Mutating a minibinder against a Bradyrhizobium helix-turn-helix protein

The target is an HTH cro/C1-type domain-containing protein from Bradyrhizobium. Its sequence, which may be only one domain of the full protein, is: MIDTAIGARIRGLRLHNGLTQQFLADELDVSFQQIQKYERGVNQLSPTRLLRLAAIFGVSTSVLLGEKPRTSSNRLPELLIADLDKPAIKMFEAYQKLKDRRLRKQISALVQGIAASQ

The site is a mostly helical surface that mixes hydrophobic side chains, charged groups and exposed backbone. Facing it is a 91-residue minibinder with this starting sequence: SDRAFMRALVAALRRLPPGEPSRRELRRALGRMPRAARRALRLLAEGAPRDYRLFAEAVRRAPGVSRDERFRIYALGNQLVAVVREELARR

Predicted structure:
Amino acid sequence: MIDTAIGARIRGLRLHNGLTQQFLADELDVSFQQIQKYERGVNQLSPTRLLRLAAIFGVSTSVLLGEKPRTSSNRLPELLIADLDKPAIKMFEAYQKLKDRRLRKQISALVQGIAASQ
Amino acid sequence: SDRAFMRALVAALRRLPPGEPSRRELRRALGRMPRAARRALRLLAEGAPRDYRLFAEAVRRAPGVSRDERFRIYALGNQLVAVVREELARR
């Protein structure tokens, strides 16, 4: 089953790195249409193709699957921004400017708590 | 040119020993790289999408490189860029 979140991350990482859908099609040995379907979350992405995308983009497969990075990487938040709407991007950017670690935790917990109640 | 820098980087990455290098081995490799290859790594570390596209094109166009070798080159390049970014952040 292909997750639309995985497809959105692929598209975001591709755009962040300046790559075309045809480039990915050639590297993965699939059709251009197959890449479009992966990015929309319509088709299954084999484990081999997932690993190849991770290598191309310079991320672990866990990043593509939506897991947090093992270390605190400022680059992971930038890669995820490509998948967010404008208000979400602005909120994330404001959050990154917060220097107070306790305040950052409080805001993160509040937002996650609200999201969990939906 | 930027394209020539990227080709030099690809050539340098192809010469690295097989296997998965440690962080220390990556730093040693960085210190031994030709000037043009290090220039390419600095461009990639700055993060412009155009520069990464040029690197990816150079990898694809490298003669005699199998698909598996290309994926290793992408991984090594990205790992070395991470090392360069760490060094820039310390300065």

All structures and changes in binding here come from computation, not measurement.

At the start, the binder engages through its fourth and fifth helices. On helix 4, P49, Y52 and R53 meet the target around H16, N17 and G18, while A56 and R60 lie against target F23. On helix 5, R67, R70, F71 and Y74 gather around target E27, and N78 hydrogen-bonds to the backbone of target A55. Each round makes a mutation in the best design so far, called the incumbent.

Round 1 tries R53I, and the prediction is a worse binder. Binder R53, on helix 4, rests against G18 in a target loop. The mutant cannot be placed reliably on the target, so its contacts are unknown. A short, branched isoleucine may be unable to follow the loop as a flexible arginine can.

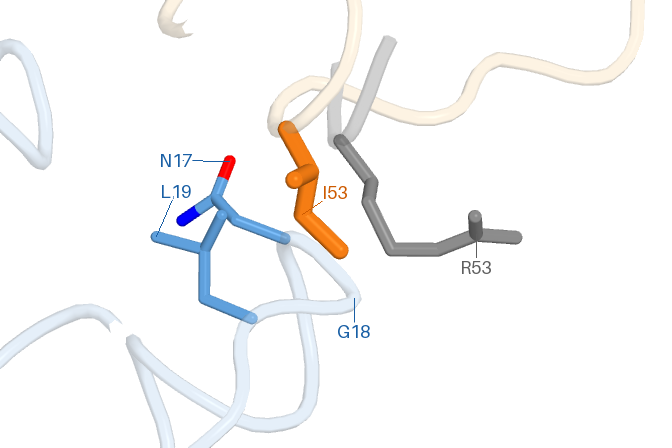
R53I laid onto the incumbent's pose, with the old side chain in gray, the new one in orange, and target N17, G18 and L19 in blue. These views use one predicted model apiece and draw its polar contacts as dashes; the text follows the consensus of the predictions, so the two can differ.

Round 2 computes D68W against the incumbent, and the outcome is strongly negative for binding. Binder D68, on helix 5, only grazes target R52, and the tryptophan version has no dependable pose. Opposite charges attract even with little contact, so either the lost charge or the added bulk could be responsible.

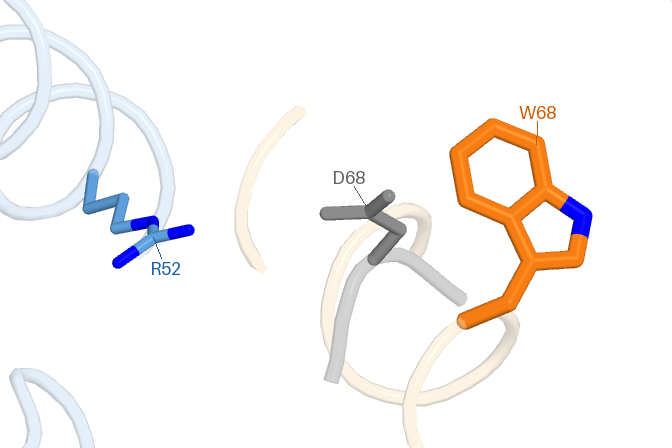
D68W laid onto the incumbent's pose, beside target R52.

With R67D in round 3, the modelled binder appears to hold the target far less tightly. Binder R67, on helix 5, hydrogen-bonds to the backbone of target D26 and E27 and leans on D29, though it also lies near the like-charged target R52. No trustworthy complex emerges for the mutant. Aspartate cannot donate those hydrogen bonds and is probably repelled by this acidic stretch.

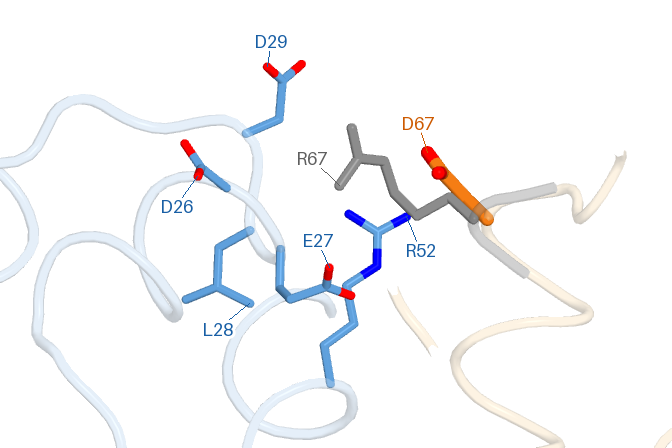
R67D laid onto the incumbent's pose, with target D26 through D29 and R52.

With R70A in place in round 4, predicted binding falls sharply. Binder R70, on helix 5, forms a salt bridge with target E27. Alanine has neither the charge nor the reach for this, and the mutant's placement is uncertain. The ion pair seems to help anchor the helix.

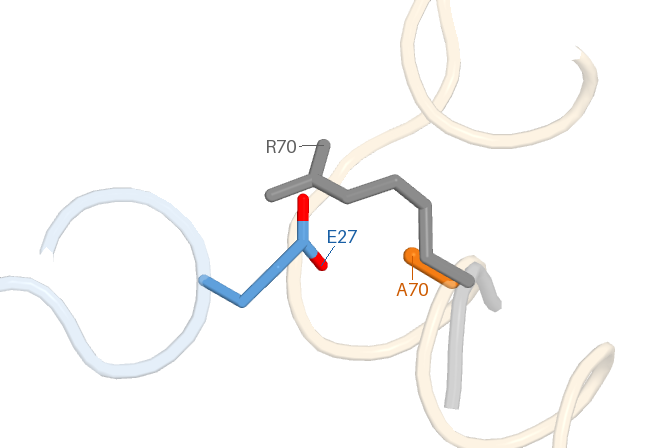
R70A and target E27.

Round 5 brings A75S, probably a neutral change by prediction. Both alanine and serine at this helix 5 position just brush target A55. The added hydroxyl gains no evident partner on the target, and the starting design remains the incumbent.

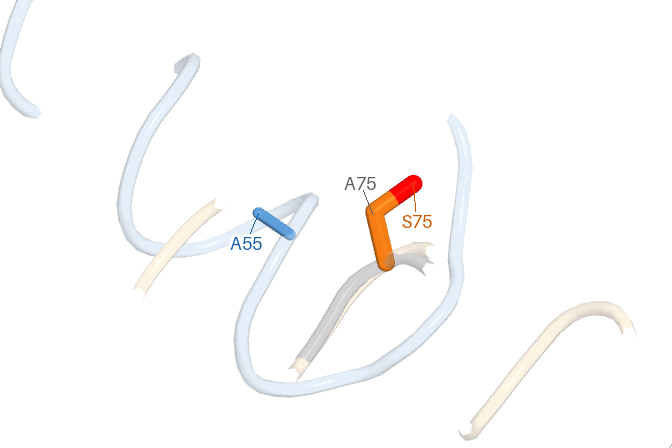
A75S beside target A55, with the old binder laid onto the new pose.

In round 6, the computed comparison for F71W is strongly negative for binding. Binder F71, on helix 5, nestles among target E27, R52, A55 and I56. Even charged residues offer carbon stems for a ring to lie against. The mutant yields no reliable pose, suggesting that the larger indole does not fit this space.

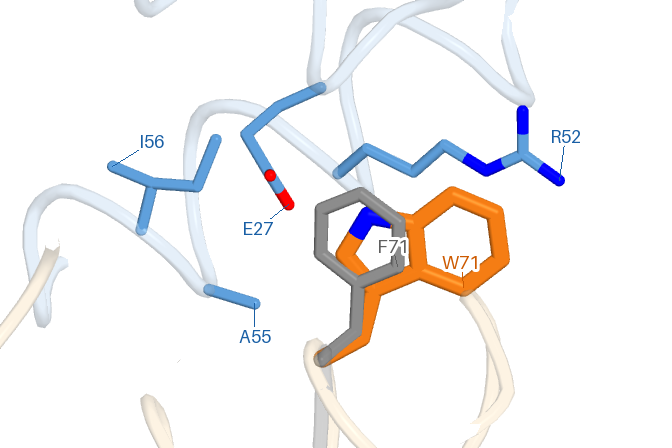
F71W laid onto the incumbent's pose, among target E27, R52, A55 and I56.

With P49K in round 7, the binder is expected to bind about as tightly. The proline, on helix 4, touches target H16 and N17. Lysine touches target H16 and G18, while binder R53 loses its own contact with G18. This looks like an even exchange, and the mutation is not kept.

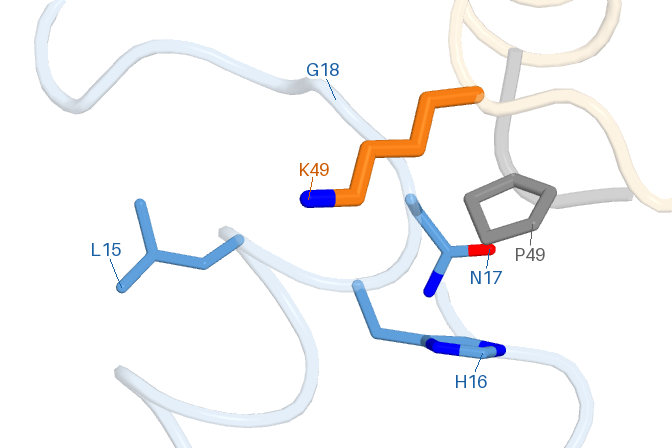
P49K with target L15, H16, N17 and G18.

With Y52N in place in round 8, predicted binding rises. Binder Y52, on helix 4, lies against target N17 and hydrogen-bonds to the backbone of target I56. Asparagine preserves these contacts and adds a hydrogen bond to N17. The pose also shifts: binder R67 gains a salt bridge with target D29, and binder P49 leaves target N17. A compact amide, able to donate and accept hydrogen bonds, seems to suit this spot, though the shift may contribute too. The Y52N design becomes the incumbent.

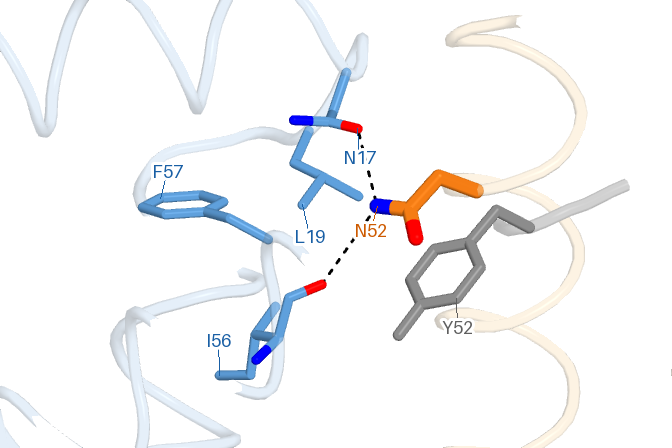
Y52N with target N17, L19, I56 and F57.

Round 9 tries A48F, predicted to be a worse binder. Binder A48 sits in a loop and makes no consistent contact with the target. Phenylalanine reaches target Y95 and R104, outside the main site, and binder E46 gains a salt bridge with target R101. These added contacts do not explain the decline, a reminder that a larger interface need not be a better one. A48 stays.

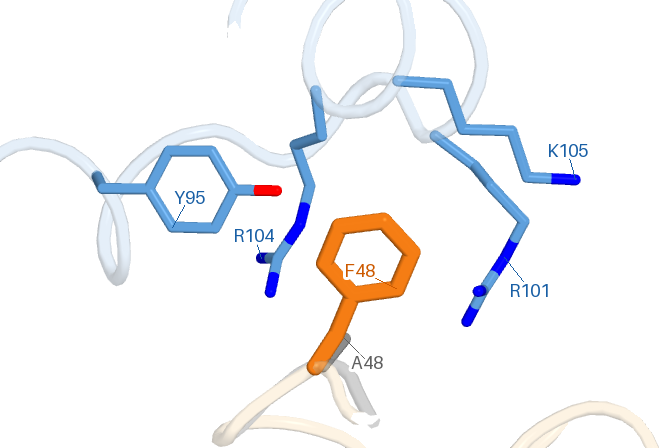
A48F with target Y95, R101, R104 and K105, the old binder laid onto the new pose.

Round 10 computes R67Q against the incumbent, and the outcome is positive for binding. In the incumbent, binder R67 hydrogen-bonds to the backbone of target D26 and forms a salt bridge with D29. Glutamine instead bonds to the backbone of target E27 and L28, and both touches and hydrogen-bonds to target R52. Given the result with aspartate, an uncharged residue may be most comfortable between the target's acidic stretch and its R52. R67Q joins Y52N in the incumbent.

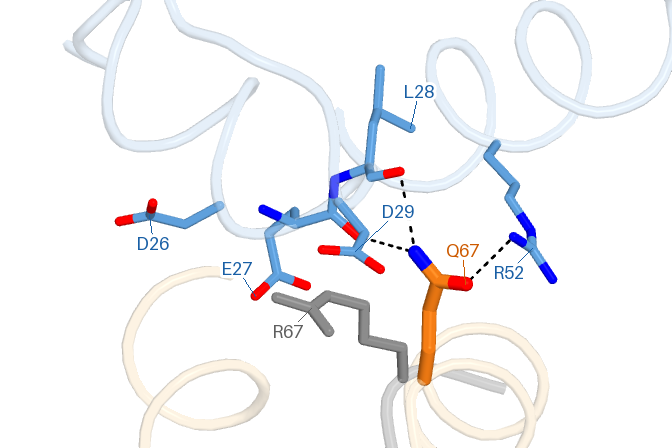
R67Q with target D26 through D29 and R52.

With E46R in round 11, the modelled binder appears to bind much less tightly. Binder E46, on helix 3, has no lasting contact with the target, and the mutant finds no convincing pose. The contacts offer no explanation, although reversing a charge might disturb the binder's own fold or its longer-range attraction to the target.

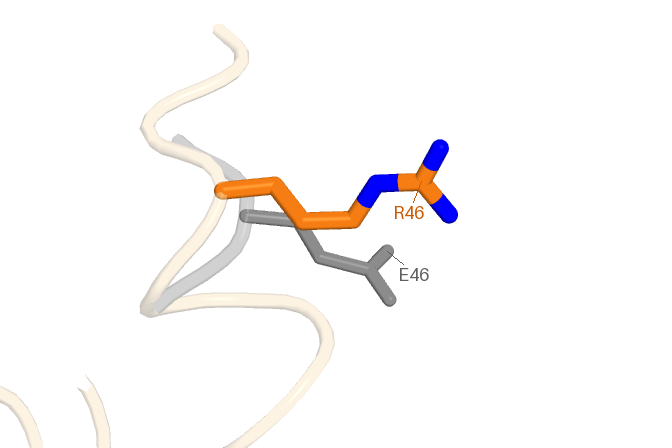
E46R laid onto the incumbent's pose, with no target residue near enough to draw.

With E57F in place in round 12, computed binding drops steeply. Binder E57, on helix 4, only skims target F23. One might imagine two rings pairing here, but the mutant cannot be positioned with confidence. So slight an original contact does not account for the loss; perhaps the ring crowds the interface, or the glutamate supports the arginine-rich binder.

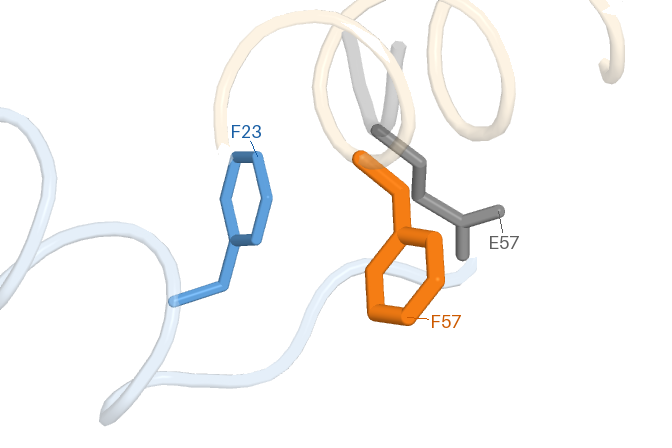
E57F laid onto the incumbent's pose, near target F23.

Round 13 brings F71Y, and the prediction is a far worse binder. Binder F71 now sits against target E27, R52 and I56. Tyrosine adds only a hydroxyl, yet leaves the pose unresolved. The space may have no room for that group, or no partner to make up for the water it would shed.

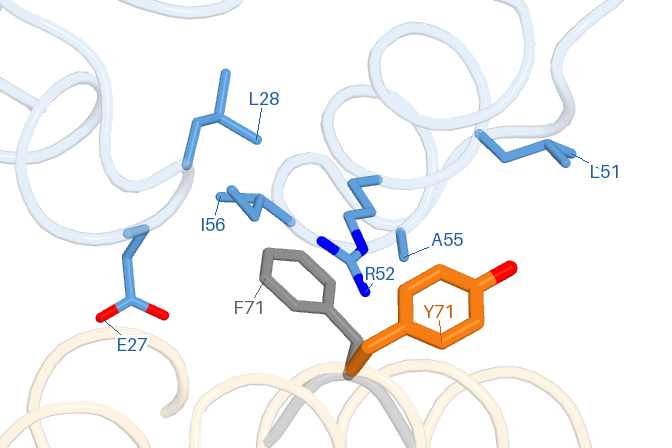
F71Y laid onto the incumbent's pose, among target E27, L28, L51, R52, A55 and I56.

In round 14, F71A is computed to be strongly negative for binding. Alanine removes the ring that meets target E27, R52 and I56, presumably leaving a hollow, and no reliable complex results. Larger, more polar and smaller replacements have all fared badly, which points to a close fit for phenylalanine.

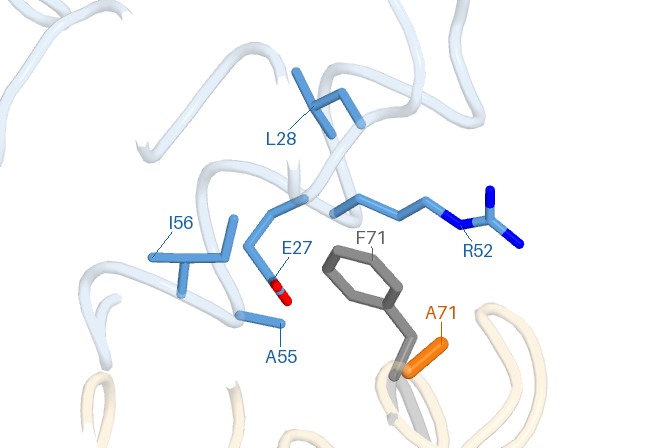
F71A laid onto the incumbent's pose, among target E27, L28, R52, A55 and I56.

With R60H in round 15, the binder is expected to bind much more tightly. Binder R60, on helix 4, stretches across target F23, D26 and E27 and forms a salt bridge with E27. Histidine keeps contact with F23 and E27 and hydrogen-bonds to the latter. Binder R70 stops pressing against target E27 but retains its salt bridge. A compact polar ring may suit both the aromatic and the acidic neighbor, with less flexibility to lose than arginine. R60H is carried forward.

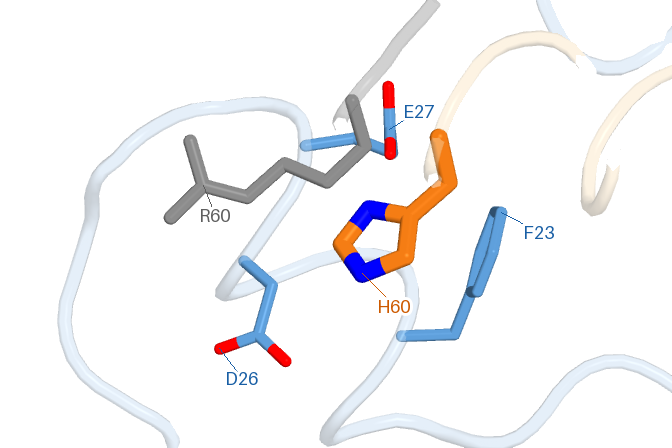
R60H with target F23, D26 and E27.

With Q67M in place in round 16, predicted binding stays about level. Methionine gives up glutamine's hydrogen bonds to the target backbone and R52, and lies along target L28, D29 and R52. Meanwhile, binder R70 gains a hydrogen bond to the backbone of target E27. The trade seems even, consistent with a preference for an uncharged side chain at binder position 67. The incumbent keeps glutamine.

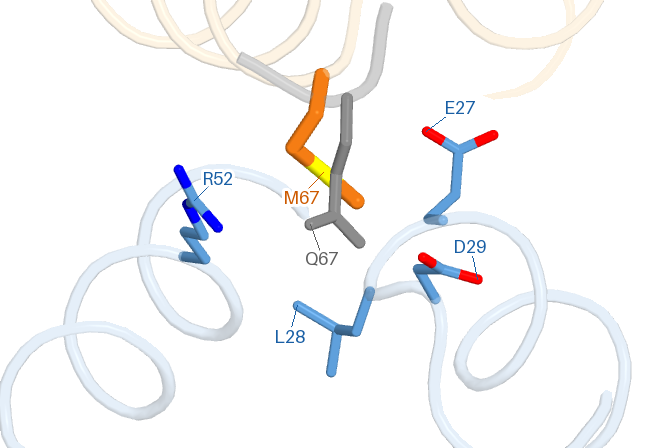
Q67M with target E27, L28, D29 and R52.

Round 17 tries N52W, predicted to be a far worse binder. Binder N52 hydrogen-bonds to target N17 and the backbone of I56. Tryptophan loses these bonds and rests on target G58, while the pose shifts and binder Y74 gains packing against target E27. The bulky ring probably displaces the binder without making up for the lost bonds, and the mutation is dropped.

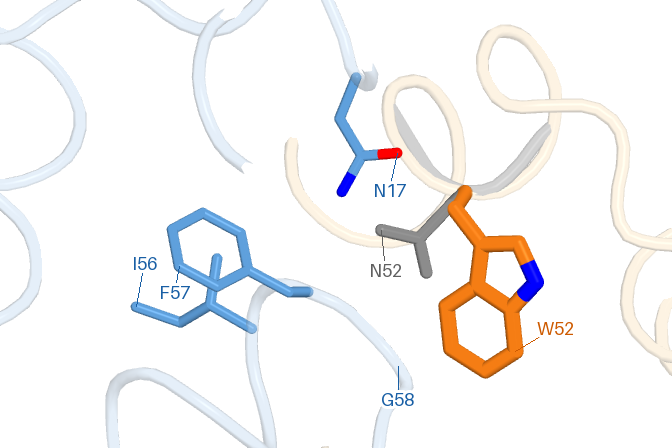
N52W with target N17, I56, F57 and G58, the old binder laid onto the new pose.

The best design overall is Y52N/R60H/Q67 in residue terms, that is, the mutant Y52N/R60H/R67Q. It is predicted to bind far better than the start, with a confidently modelled interface. Its sequence is: SDRAFMRALVAALRRLPPGEPSRRELRRALGRMPRAARRALRLLAEGAPRDNRLFAEAVHRAPGVSQDERFRIYALGNQLVAVVREELARR

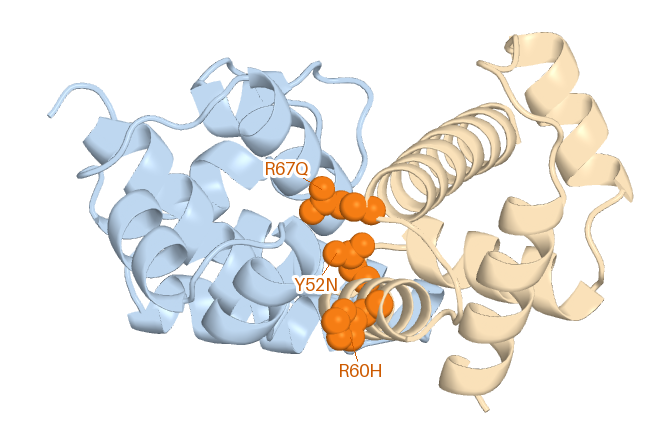
The final complex, with the target in pale blue, the binder in pale orange and the side chains changed by Y52N/R60H/R67Q as orange spheres.

For this target, the predictions favor a pair of helices that surround target E27 with polar partners while covering the neighboring hydrophobic surface. Binder R70 supplies a salt bridge to E27, and binder H60 and Y74 supply hydrogen bonds. Binder H60 and A56 cover target F23, with histidine much preferred to arginine at position 60. At binder position 71, phenylalanine against target E27, R52 and I56 does far better than every alternative tried.

Around that center, the predictions favor a small amide at binder position 52, linking target N17 to the backbone of I56, and an uncharged, flexible side chain such as glutamine or methionine at position 67. They also favor keeping binder D68, which ends in a salt bridge with target R52, and binder R53, which lies over target G18 and L19. Binder positions 49 and 75 tolerate the substitutions tried. The changes to avoid are large aromatic rings at binder positions 48, 52, 57 and 68, a charge at 67, trimming R70 or F71, and reversing the charge of E46, even though it makes no steady contact with the target.